User: The target is a CHCH domain-containing protein from Chlorellaceae: MQTKNGRQKASEAPCSTESKISMKCLDKHNYEKEKCQQEFEAYKECKKLETQTRAQRREEALRSKR

The starting binder is this nanobody: QVKLEESGGGLVQAGGSLRLSCAASGSTSSLMFVGWFRQAPGKEREFVADIFFDGGLTYYADSVKGRFTIYRDNYKNTVYLQMNSLKPEDTAVYYCNAYDYLSSRSYWGQGTQVTVSS

Backbone model:
């Protein structure tokens, strides 16, 4: 059976992997958030990159409309 | 600063349903996840459910799986907890909790009482 589960998941939110890792950490540590700060920082870095990428694409789109 | 306001608690018979709401206001654009915790008298606060804003991932404590559903309304910055098939052991004060990934701060609501009579 040919499935596209991986491609369907790749079309989800850009930082969903970092979210999933953070959720697993919280579950492992009984929601003691201080034990998951590295995972939360990874999510934060992903969101920074997402914002930068979105801004760059918007600028390129505006330029290409000439 | 994030402010959380819970509502929807009350008294219900076993087998009944309630829907809790958690309305978030203030600087909410960097909330990573919102969840529900509960605390019965003389017990420690325990995790119930959460929802991550990116991707809509949800997670539930084993004791509520299949009975409770967490979801959000993107337009109102409100997270809901639909509680079905309620049992007397679900009786507790339910607290909304949010985590902001920019400030690394957690925020708590004031709590809303849920009482399930047998």
């Amino acid at each position: 059976m040919q499935t596209k589960n991986g491609r369907q998941k790749a079309s989800e939110a850009p930082c969903s992997t970092e979210s999933k890792i953070s959720m697993k950490c919280l579950d492992k540590h009984n929601y003691e958030k201080e034990k998951c700060q590295q995972e939360f920082e990874a999510y934060k870095e992903c969101k920074k990159l997402e914002t930068q990428t979105r801004a760059q694409r918007r600028e390129e789109a505006l330029r290409s409309k000439r | 600063q994030v402010k959380l306001e819970e509502s929807g608690g009350g008294l219900v018979q076993a087998g009944g349903s309630l829907r809790l709401s958690c309305a978030a206001s203030g600087s909410t654009s960097s909330l990573m996840f919102v969840g529900w915790f509960r605390q019965a008298p003389g017990k420690e606060r325990e995790f119930v459910a959460d929802i991550f804003f990116d991707g809509g991932l949800t997670y539930y404590a084993d004791s509520v799986k299949g009975r409770f559903t967490i979801y959000r309304d993107n337009y109102k910055n409100t997270v809901y907890l639909q509680m079905n098939s309620l049992k007397p052991e679900d009786t507790a004060v339910y607290y909304c909790n949010a985590y902001d990934y920019l400030s690394s701060r957690s925020y708590w609501g004031q709590g809303t009482q849920v009482t399930v009579s047998s």

Advisor: All structures and outcomes here are computed predictions, not measurements, and real binding may differ.

User: The first round is Tyr59His, numbering sequentially along each chain. This CDR2 tyrosine rests on target Met23 and hydrogen-bonds to Asp27. Does the variant lose affinity?

Advisor: No, it gains predicted affinity and becomes the parent sequence, the base for further substitutions. His59 keeps the contact with target Met23 but gives up Asp27. That hydrogen bond seems dispensable, though the contacts do not explain the gain.

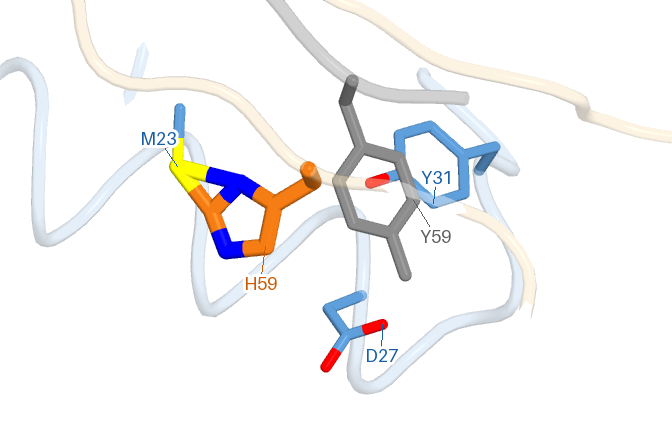
Tyr59His, with the old side chain gray, the new one orange, and target Met23, Asp27 and Tyr31 blue. Each close-up shows one of several predicted models, with close polar atoms joined by dashes; the text goes by what most predictions agree on, which may be fewer bonds.

User: In CDR3, Tyr101 lies against target Tyr43, Lys44 and Lys47. Tyr101Glu: good idea or bad idea for binding?

Advisor: Bad idea; predicted binding drops sharply, and no reliable bound arrangement emerges. Glutamate might seem suited to the target's lysines, but the ring probably supplies packing against their long hydrocarbon stems and Tyr43 that a charge cannot replace.

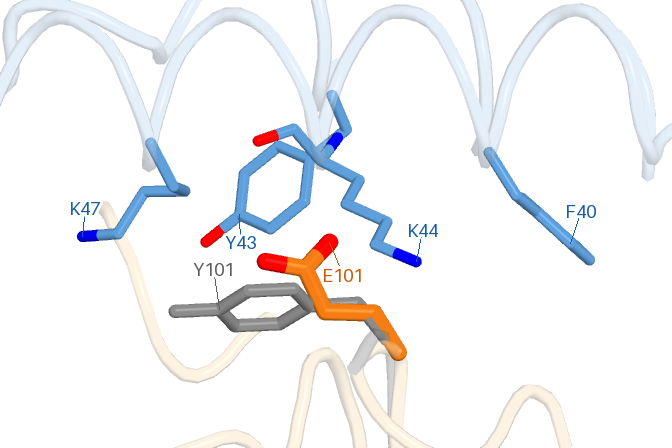
Tyr101Glu laid onto the parent's pose, beside target Phe40, Tyr43, Lys44 and Lys47.

User: Binder Phe52 covers target Ser19, Ser22, Met23 and Leu26, while binder Thr58 and Ser106 graze Met23 and Lys33, respectively. Is Phe52Lys with Thr58Ser and Ser106Ala a gain or a loss?

Advisor: Seemingly a large loss, with no dependable complex predicted. Putting a charge in place of a CDR2 ring on a largely nonpolar helix face is the likeliest cause, although the substitutions are not tested separately.

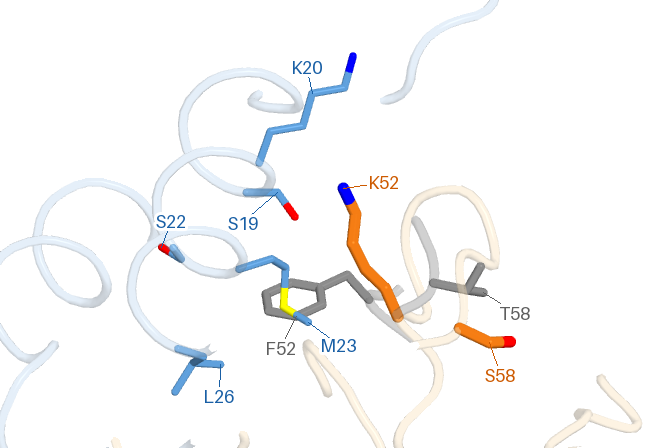
Phe52Lys and Thr58Ser near target Ser19, Ser22, Met23 and Leu26.

User: What happens with Phe33Glu, Phe52Ile and Leu57Glu? CDR1's Phe33 touches target Leu26, Lys33 and Phe40, while CDR2's Phe52 and Leu57 share the target helix around Ser19 and Met23.

Advisor: Predicted binding deteriorates badly, and the nanobody cannot be placed with confidence. Removing two rings and adding two carboxylates plausibly spoils a hydrophobic patch, since charged groups are costly to strip of water.

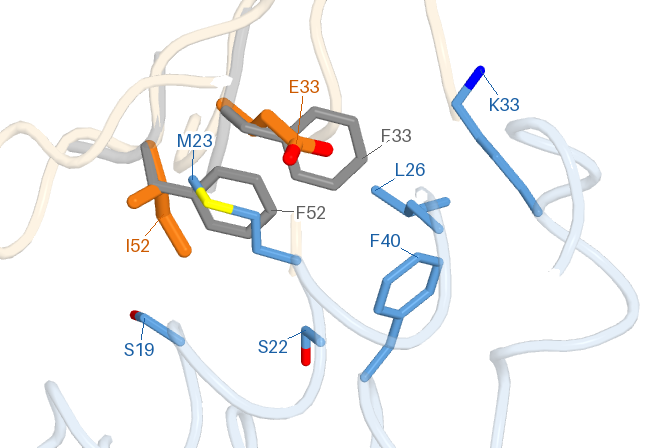
Phe52Ile and Phe33Glu laid onto the parent's pose, with target Met23, Leu26, Lys33 and Phe40.

User: Binder Phe33 sits against target Leu26, Lys33 and Phe40, binder His59 meets Met23, and the backbone of CDR3's Leu102 hydrogen-bonds to Lys44. Does combining Phe33Asn, His59Tyr and Leu102Ser lose affinity?

Advisor: Yes, much of the predicted affinity is lost, and the binding mode is uncertain. The starting binder docks with Tyr59, and serine can still make a backbone bond, so suspicion falls mainly on the small, polar Asn33.

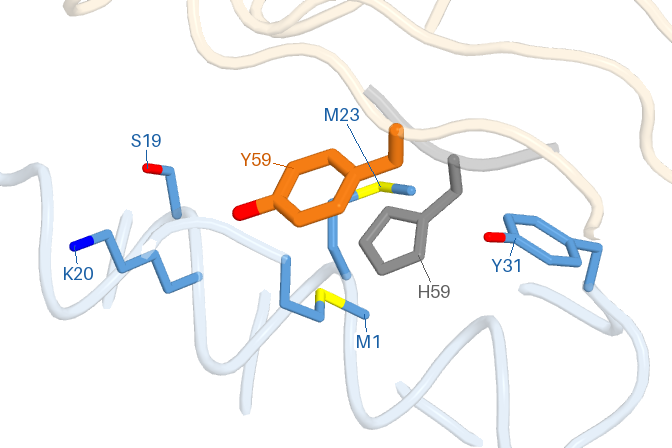
His59Tyr with target Ser19, Lys20, Met23 and Tyr31.

User: Ser106 in CDR3 only brushes target Lys33. Ser106Gln: good idea or bad?

Advisor: Neither, really. Predicted binding holds steady, and the parent sequence keeps serine. The longer glutamine lies along target Lys33 and hydrogen-bonds to it, while binder Asp54 picks up target Ala13 and binder His59 bonds to target Tyr31. These additions bring no clear benefit, perhaps because exposed hydrogen bonds compete with water.

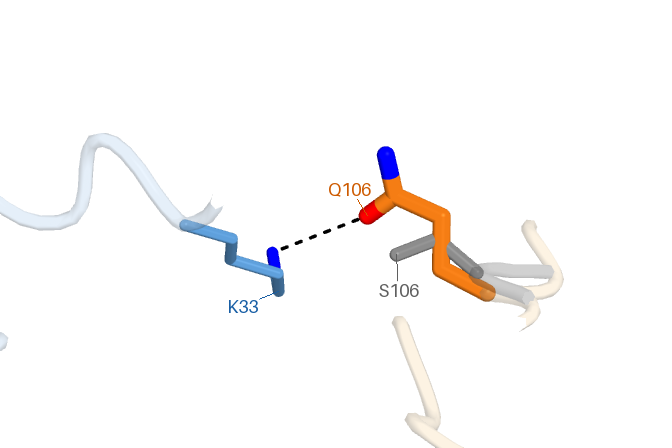
Ser106Gln beside target Lys33.

User: Leu57 in CDR2 contacts target Ser19, Lys20 and Met23. Is Leu57Ile a gain or a loss, in your view?

Advisor: Seemingly neither; the prediction is a wash, so leucine stays. Isoleucine holds target Ser19 and Lys20 but leaves Met23, and binder Ser106 gains a hydrogen bond to target Lys33. The site appears to accept either branching pattern in a nonpolar side chain of this size.

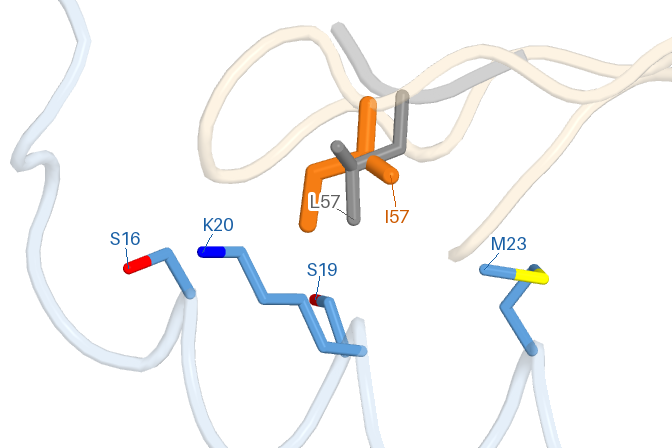
Leu57Ile with target Ser16, Ser19, Lys20 and Met23.

User: Tyr99 in CDR3 leans on target Lys33 and Phe40. What happens when the binder carries Tyr99Trp?

Advisor: Binding is expected to stay level, and the substitution is not kept. Tryptophan retains those partners and also reaches target Gln37. There seems to be room for a larger ring, but tyrosine may already provide the useful packing.

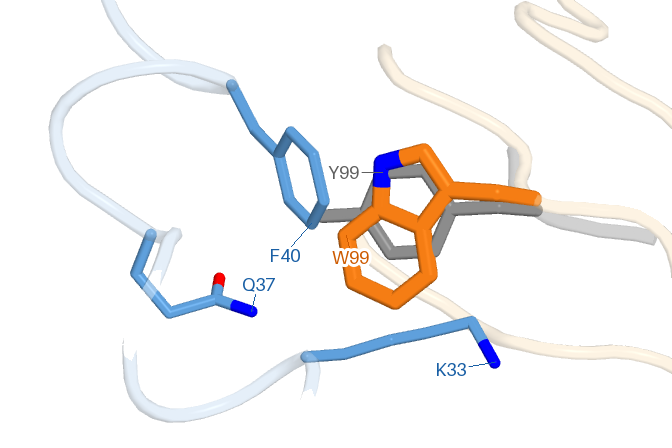
Tyr99Trp with target Lys33, Gln37 and Phe40.

User: CDR1's Met32 nestles against target Phe40 and Tyr43; in CDR2, Gly55 skims target Ala13 and His59 touches Met23. Does Met32Ile with Gly55Leu and His59Tyr lose affinity?

Advisor: Yes, predicted affinity falls steeply, leaving no trustworthy pose. Branched isoleucine may fit the target's rings less well than flexible methionine, or leucine may strain a loop shaped around glycine. This round cannot separate those effects from the return of Tyr59.

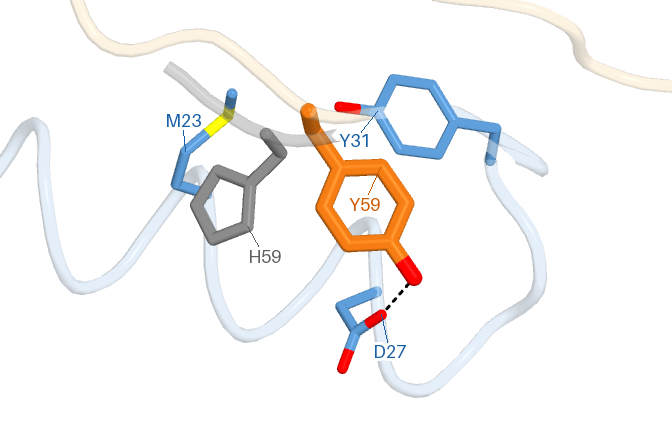
His59Tyr with target Met23, Asp27 and Tyr31.

User: And Met32Ser alone, changing that same methionine on target Phe40 and Tyr43: good idea or bad?

Advisor: Bad idea; modelled binding drops a long way, and the complex is no longer well defined. Here the loss belongs to one position. Serine is probably too short and polar to cover the aromatic surface that methionine reaches.

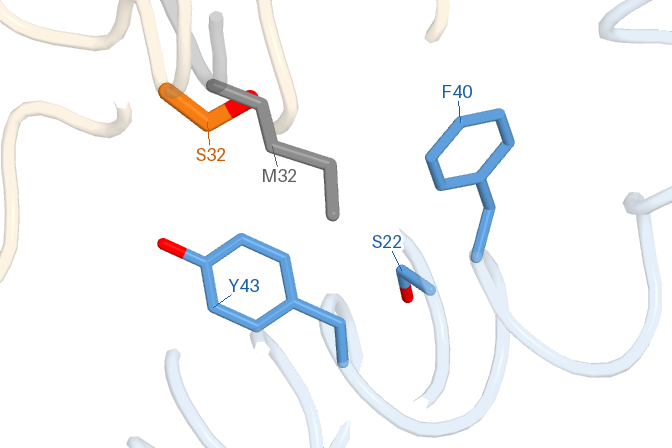
Met32Ser with target Ser22, Phe40 and Tyr43.

User: Binder Asp54 hydrogen-bonds to target Tyr43 and forms a salt bridge with Lys47. Binder Tyr99 covers target Lys33 and Phe40, and binder Tyr101 covers Tyr43, Lys44 and Lys47. Is Asp54Ser with Tyr99His and Tyr101Leu a gain or a loss?

Advisor: Seemingly a heavy loss, with no convincing predicted placement. Shrinking both CDR3 tyrosines while removing the salt bridge may loosen the hold along one target helix, though no single substitution can be blamed.

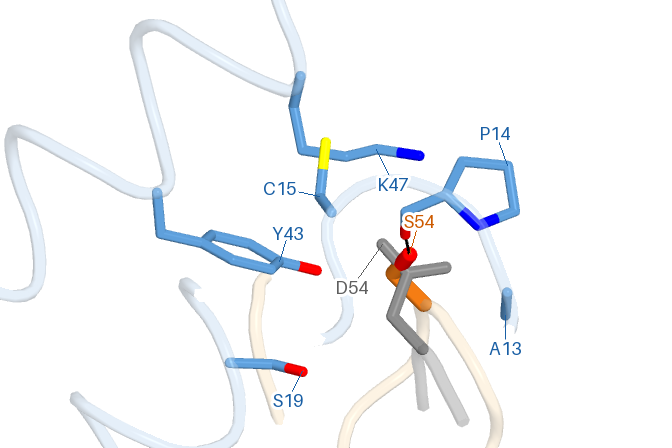
Asp54Ser with target Pro14, Ser19, Tyr43 and Lys47.

User: What happens with Thr58Ile, Tyr99Phe and Ser106Arg? Binder Thr58 and Ser106 hardly reach target Met23 and Lys33, respectively, whereas binder Tyr99 rests on Lys33 and Phe40.

Advisor: Predicted binding deteriorates greatly. Phe99 keeps the tyrosine's partners, Ile58 has no stable contact, and Arg106 lies on target Lys33 and bonds to the Tyr31 backbone. The backbone of binder Ser104 also bonds to target Lys33. However, binder Phe33 loses target Lys33 and Phe40, and binder His59 loses Met23, suggesting that the new polar contacts come at the expense of more valuable packing.

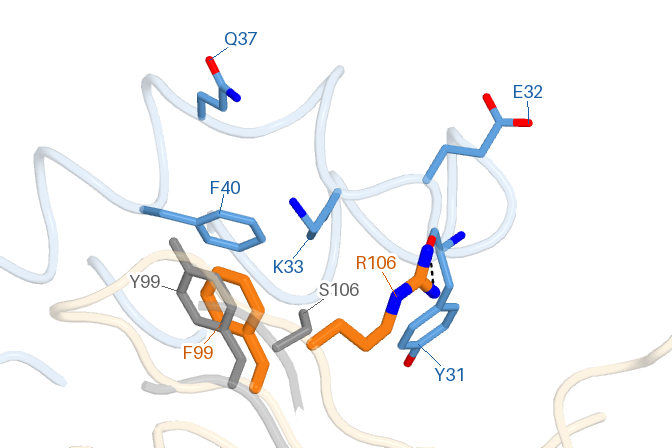
Tyr99Phe and Ser106Arg with target Tyr31, Lys33 and Phe40.

User: Binder Phe33 contacts target Leu26, Lys33 and Phe40, binder Asp54 holds Tyr43 and Lys47, and binder Ser106 grazes Lys33. Does Phe33Met with Asp54Asn and Ser106Gln lose affinity?

Advisor: No, it gains predicted affinity and becomes the parent sequence. Met33 keeps the ring's partners, so a flexible nonpolar chain appears sufficient. Asn54 gives up the salt bridge but stays against target Tyr43 and hydrogen-bonds to Ser19 and the Pro14 backbone; unlike aspartate, its amide can donate hydrogen bonds. Gln106 lies on target Lys33 and bonds to Glu34.

Elsewhere, binder Tyr99 and Ser104 gain bonds to target Gln37 and Glu41, and binder His59 takes over from Asp50 against target Tyr31. This wider network may explain the gain. Ser106Gln alone is neutral, so the other substitutions or the combination probably matter.

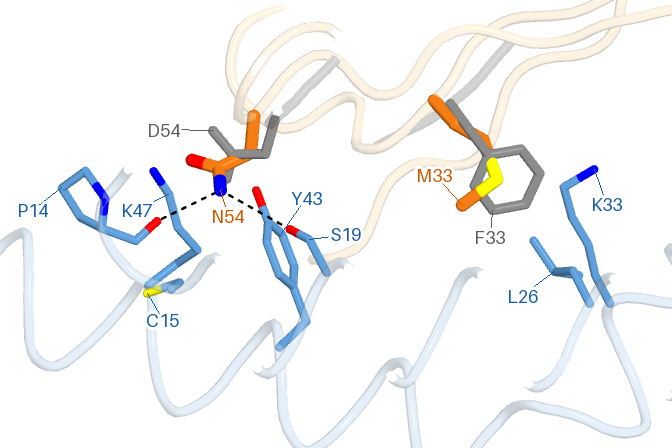
Asp54Asn and Phe33Met with target Pro14, Ser19, Leu26, Lys33, Tyr43 and Lys47.

User: Binder Phe52 now covers target Ser22, Met23 and Leu26, binder Leu57 touches Met23, and binder Leu102 meets Lys44 through packing and a backbone bond. Phe52Trp, Leu57Ile and Leu102Met: good idea or bad?

Advisor: Good idea; predicted affinity rises, and all three enter the parent sequence. Each keeps its predecessor's partners, while binder Asn54 settles against target Ser19 and binder His59 leaves Tyr31. The broader tryptophan may cover the helix more fully, given that Leu57Ile is neutral in an earlier parent, but Met102 could contribute too.

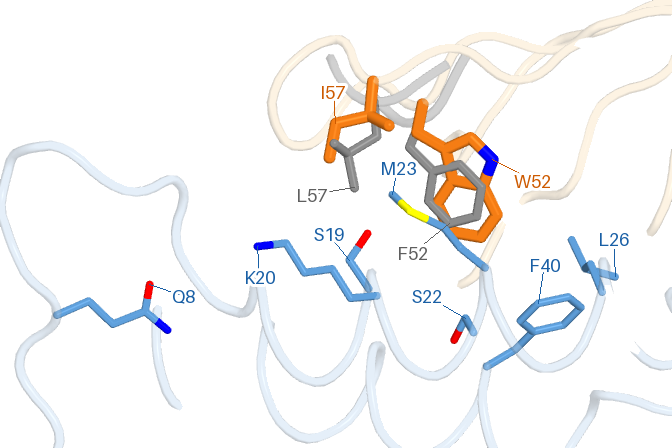
Phe52Trp and Leu57Ile with target Ser19, Ser22, Met23 and Leu26.

User: Binder Trp52 spans target Ser22, Met23 and Leu26, binder His59 touches Met23, and CDR3's Ser103 has no consistent partner. Is Trp52Phe with His59Tyr and Ser103Glu a gain or a loss?

Advisor: Seemingly a loss in predicted binding. Phe52 misses target Ser22, and Glu103 finds no lasting contact. Tyr59 adds target Tyr31 and binder Met33 gains packing on Leu26, apparently without compensating. The result fits a preference for Trp52 and His59, though it isolates neither.

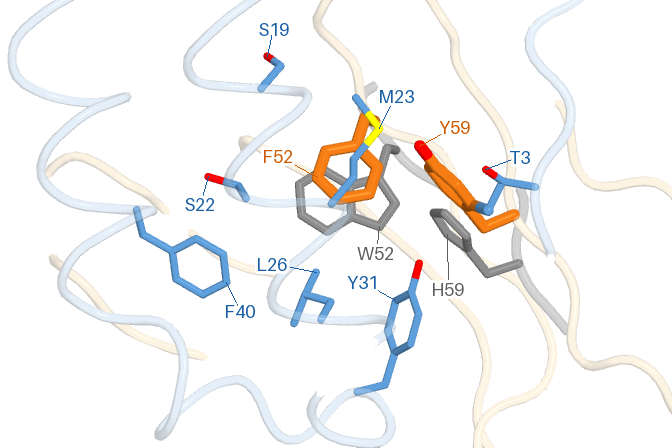
Trp52Phe and His59Tyr with target Ser22, Met23, Leu26 and Tyr31.

User: What happens with Gly55Leu, Tyr99Glu and Tyr101Arg? Binder Gly55 skims target Ala13, binder Tyr99 engages Lys33, Gln37 and Phe40, and binder Tyr101 lies on Tyr43, Lys44 and Lys47.

Advisor: Binding is expected to deteriorate severely, with no credible docking. Both CDR3 rings give way to charges, probably sacrificing packing and placing arginine beside the target's lysines. Losing the glycine may add strain.

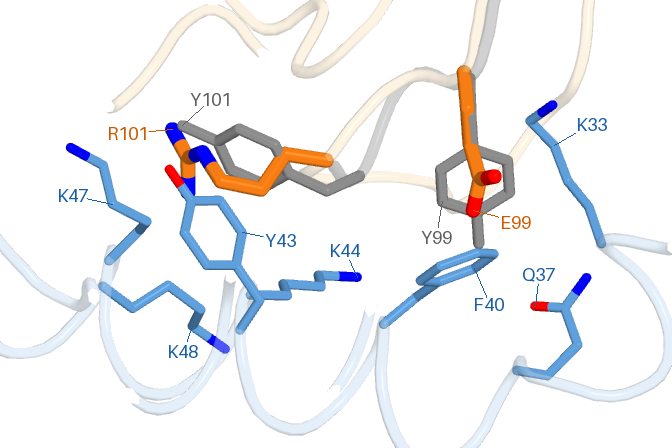
Tyr99Glu and Tyr101Arg laid onto the parent's pose, with target Lys33, Phe40, Tyr43, Lys44 and Lys47.

User: Binder Asn54 hydrogen-bonds to target Tyr43 and the Pro14 backbone, binder Gly55 brushes Ala13, and CDR3's Asn97 bonds to Lys33. Does Asn54Ala with Gly55Arg and Asn97Lys lose affinity?

Advisor: Yes, the predicted loss is large, and the binder's position is unresolved. Alanine cannot make the amide's bonds, and Lys97 would probably repel target Lys33. The bulky Arg55 may also share the blame.

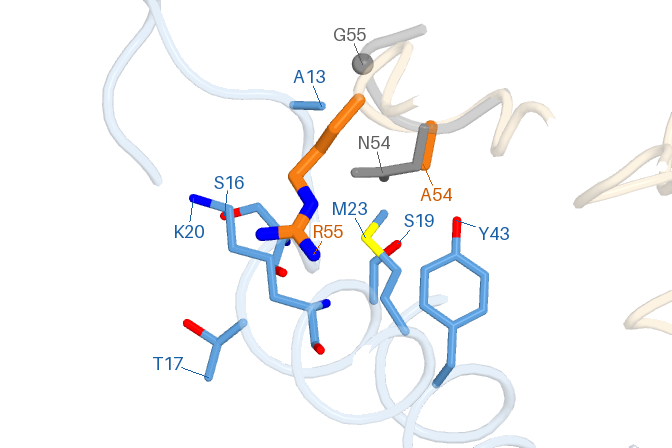
Asn54Ala and Gly55Arg laid onto the parent's pose, with target Ala13, Ser19 and Tyr43.

User: CDR2's Asp50 lightly touches target Tyr31, binder Tyr101 covers Tyr43, Lys44 and Lys47, and binder Ser104 bonds to Glu41. Asp50Glu, Tyr101Arg and Ser104Gly: good idea or bad?

Advisor: Bad idea; predicted binding drops sharply, without a reliable complex to inspect. Arginine again replaces a ring near the target's lysines, a plausible cause, though the lost serine hydroxyl and the longer Glu50 may also hurt.

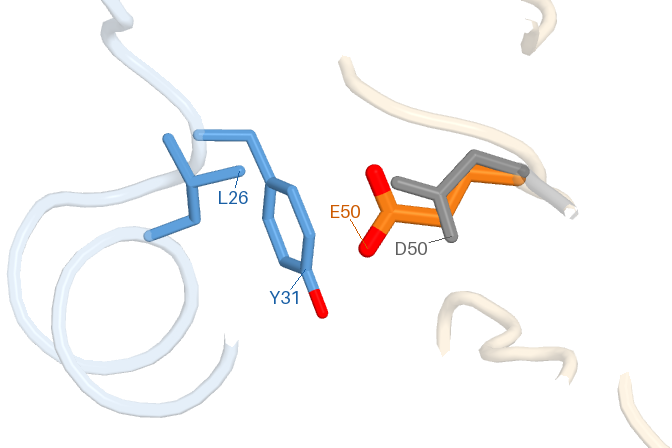
Asp50Glu laid onto the parent's pose, beside target Leu26 and Tyr31.

User: Which design comes out best?

Advisor: The parent sequence carrying Phe33Met, Phe52Trp, Asp54Asn, Leu57Ile, Tyr59His, Leu102Met and Ser106Gln: QVKLEESGGGLVQAGGSLRLSCAASGSTSSLMMVGWFRQAPGKEREFVADIWFNGGITHYADSVKGRFTIYRDNYKNTVYLQMNSLKPEDTAVYYCNAYDYMSSRQYWGQGTQVTVSS

Its interface is confidently modelled, and it is predicted to bind far better than the starting nanobody.

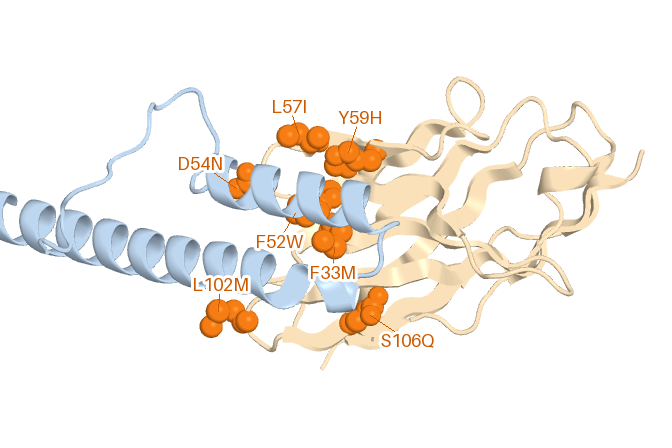
The whole final complex, with the target pale blue, the binder pale orange and side chains that differ from the start as orange spheres.

User: What does this target want from a binder?

Advisor: The predictions favor nonpolar and aromatic coverage of its helices. Binder Met32 and Met33 gather around target Phe40, and binder Trp52 covers Ser22, Met23 and Leu26, supported by leucine or isoleucine at position 57 and histidine at 59. CDR3 does best with tyrosine or tryptophan at 99 and tyrosine at 101, while framework Phe37 and Phe47 rest on target Tyr31.

Around that core, they favor neutral hydrogen-bonding groups: binder Asn54, Asn97, Ser104 and Gln106 pair with target Pro14, Lys33, Glu41 and Glu34, respectively. Several of these preferences rest on combined substitutions.

They most directly disfavor serine at binder position 32 and glutamate at 101. Grouped substitutions also warn against polar or charged residues at 33 and 52, bulk at 55, and gaining peripheral hydrogen bonds at the cost of central packing.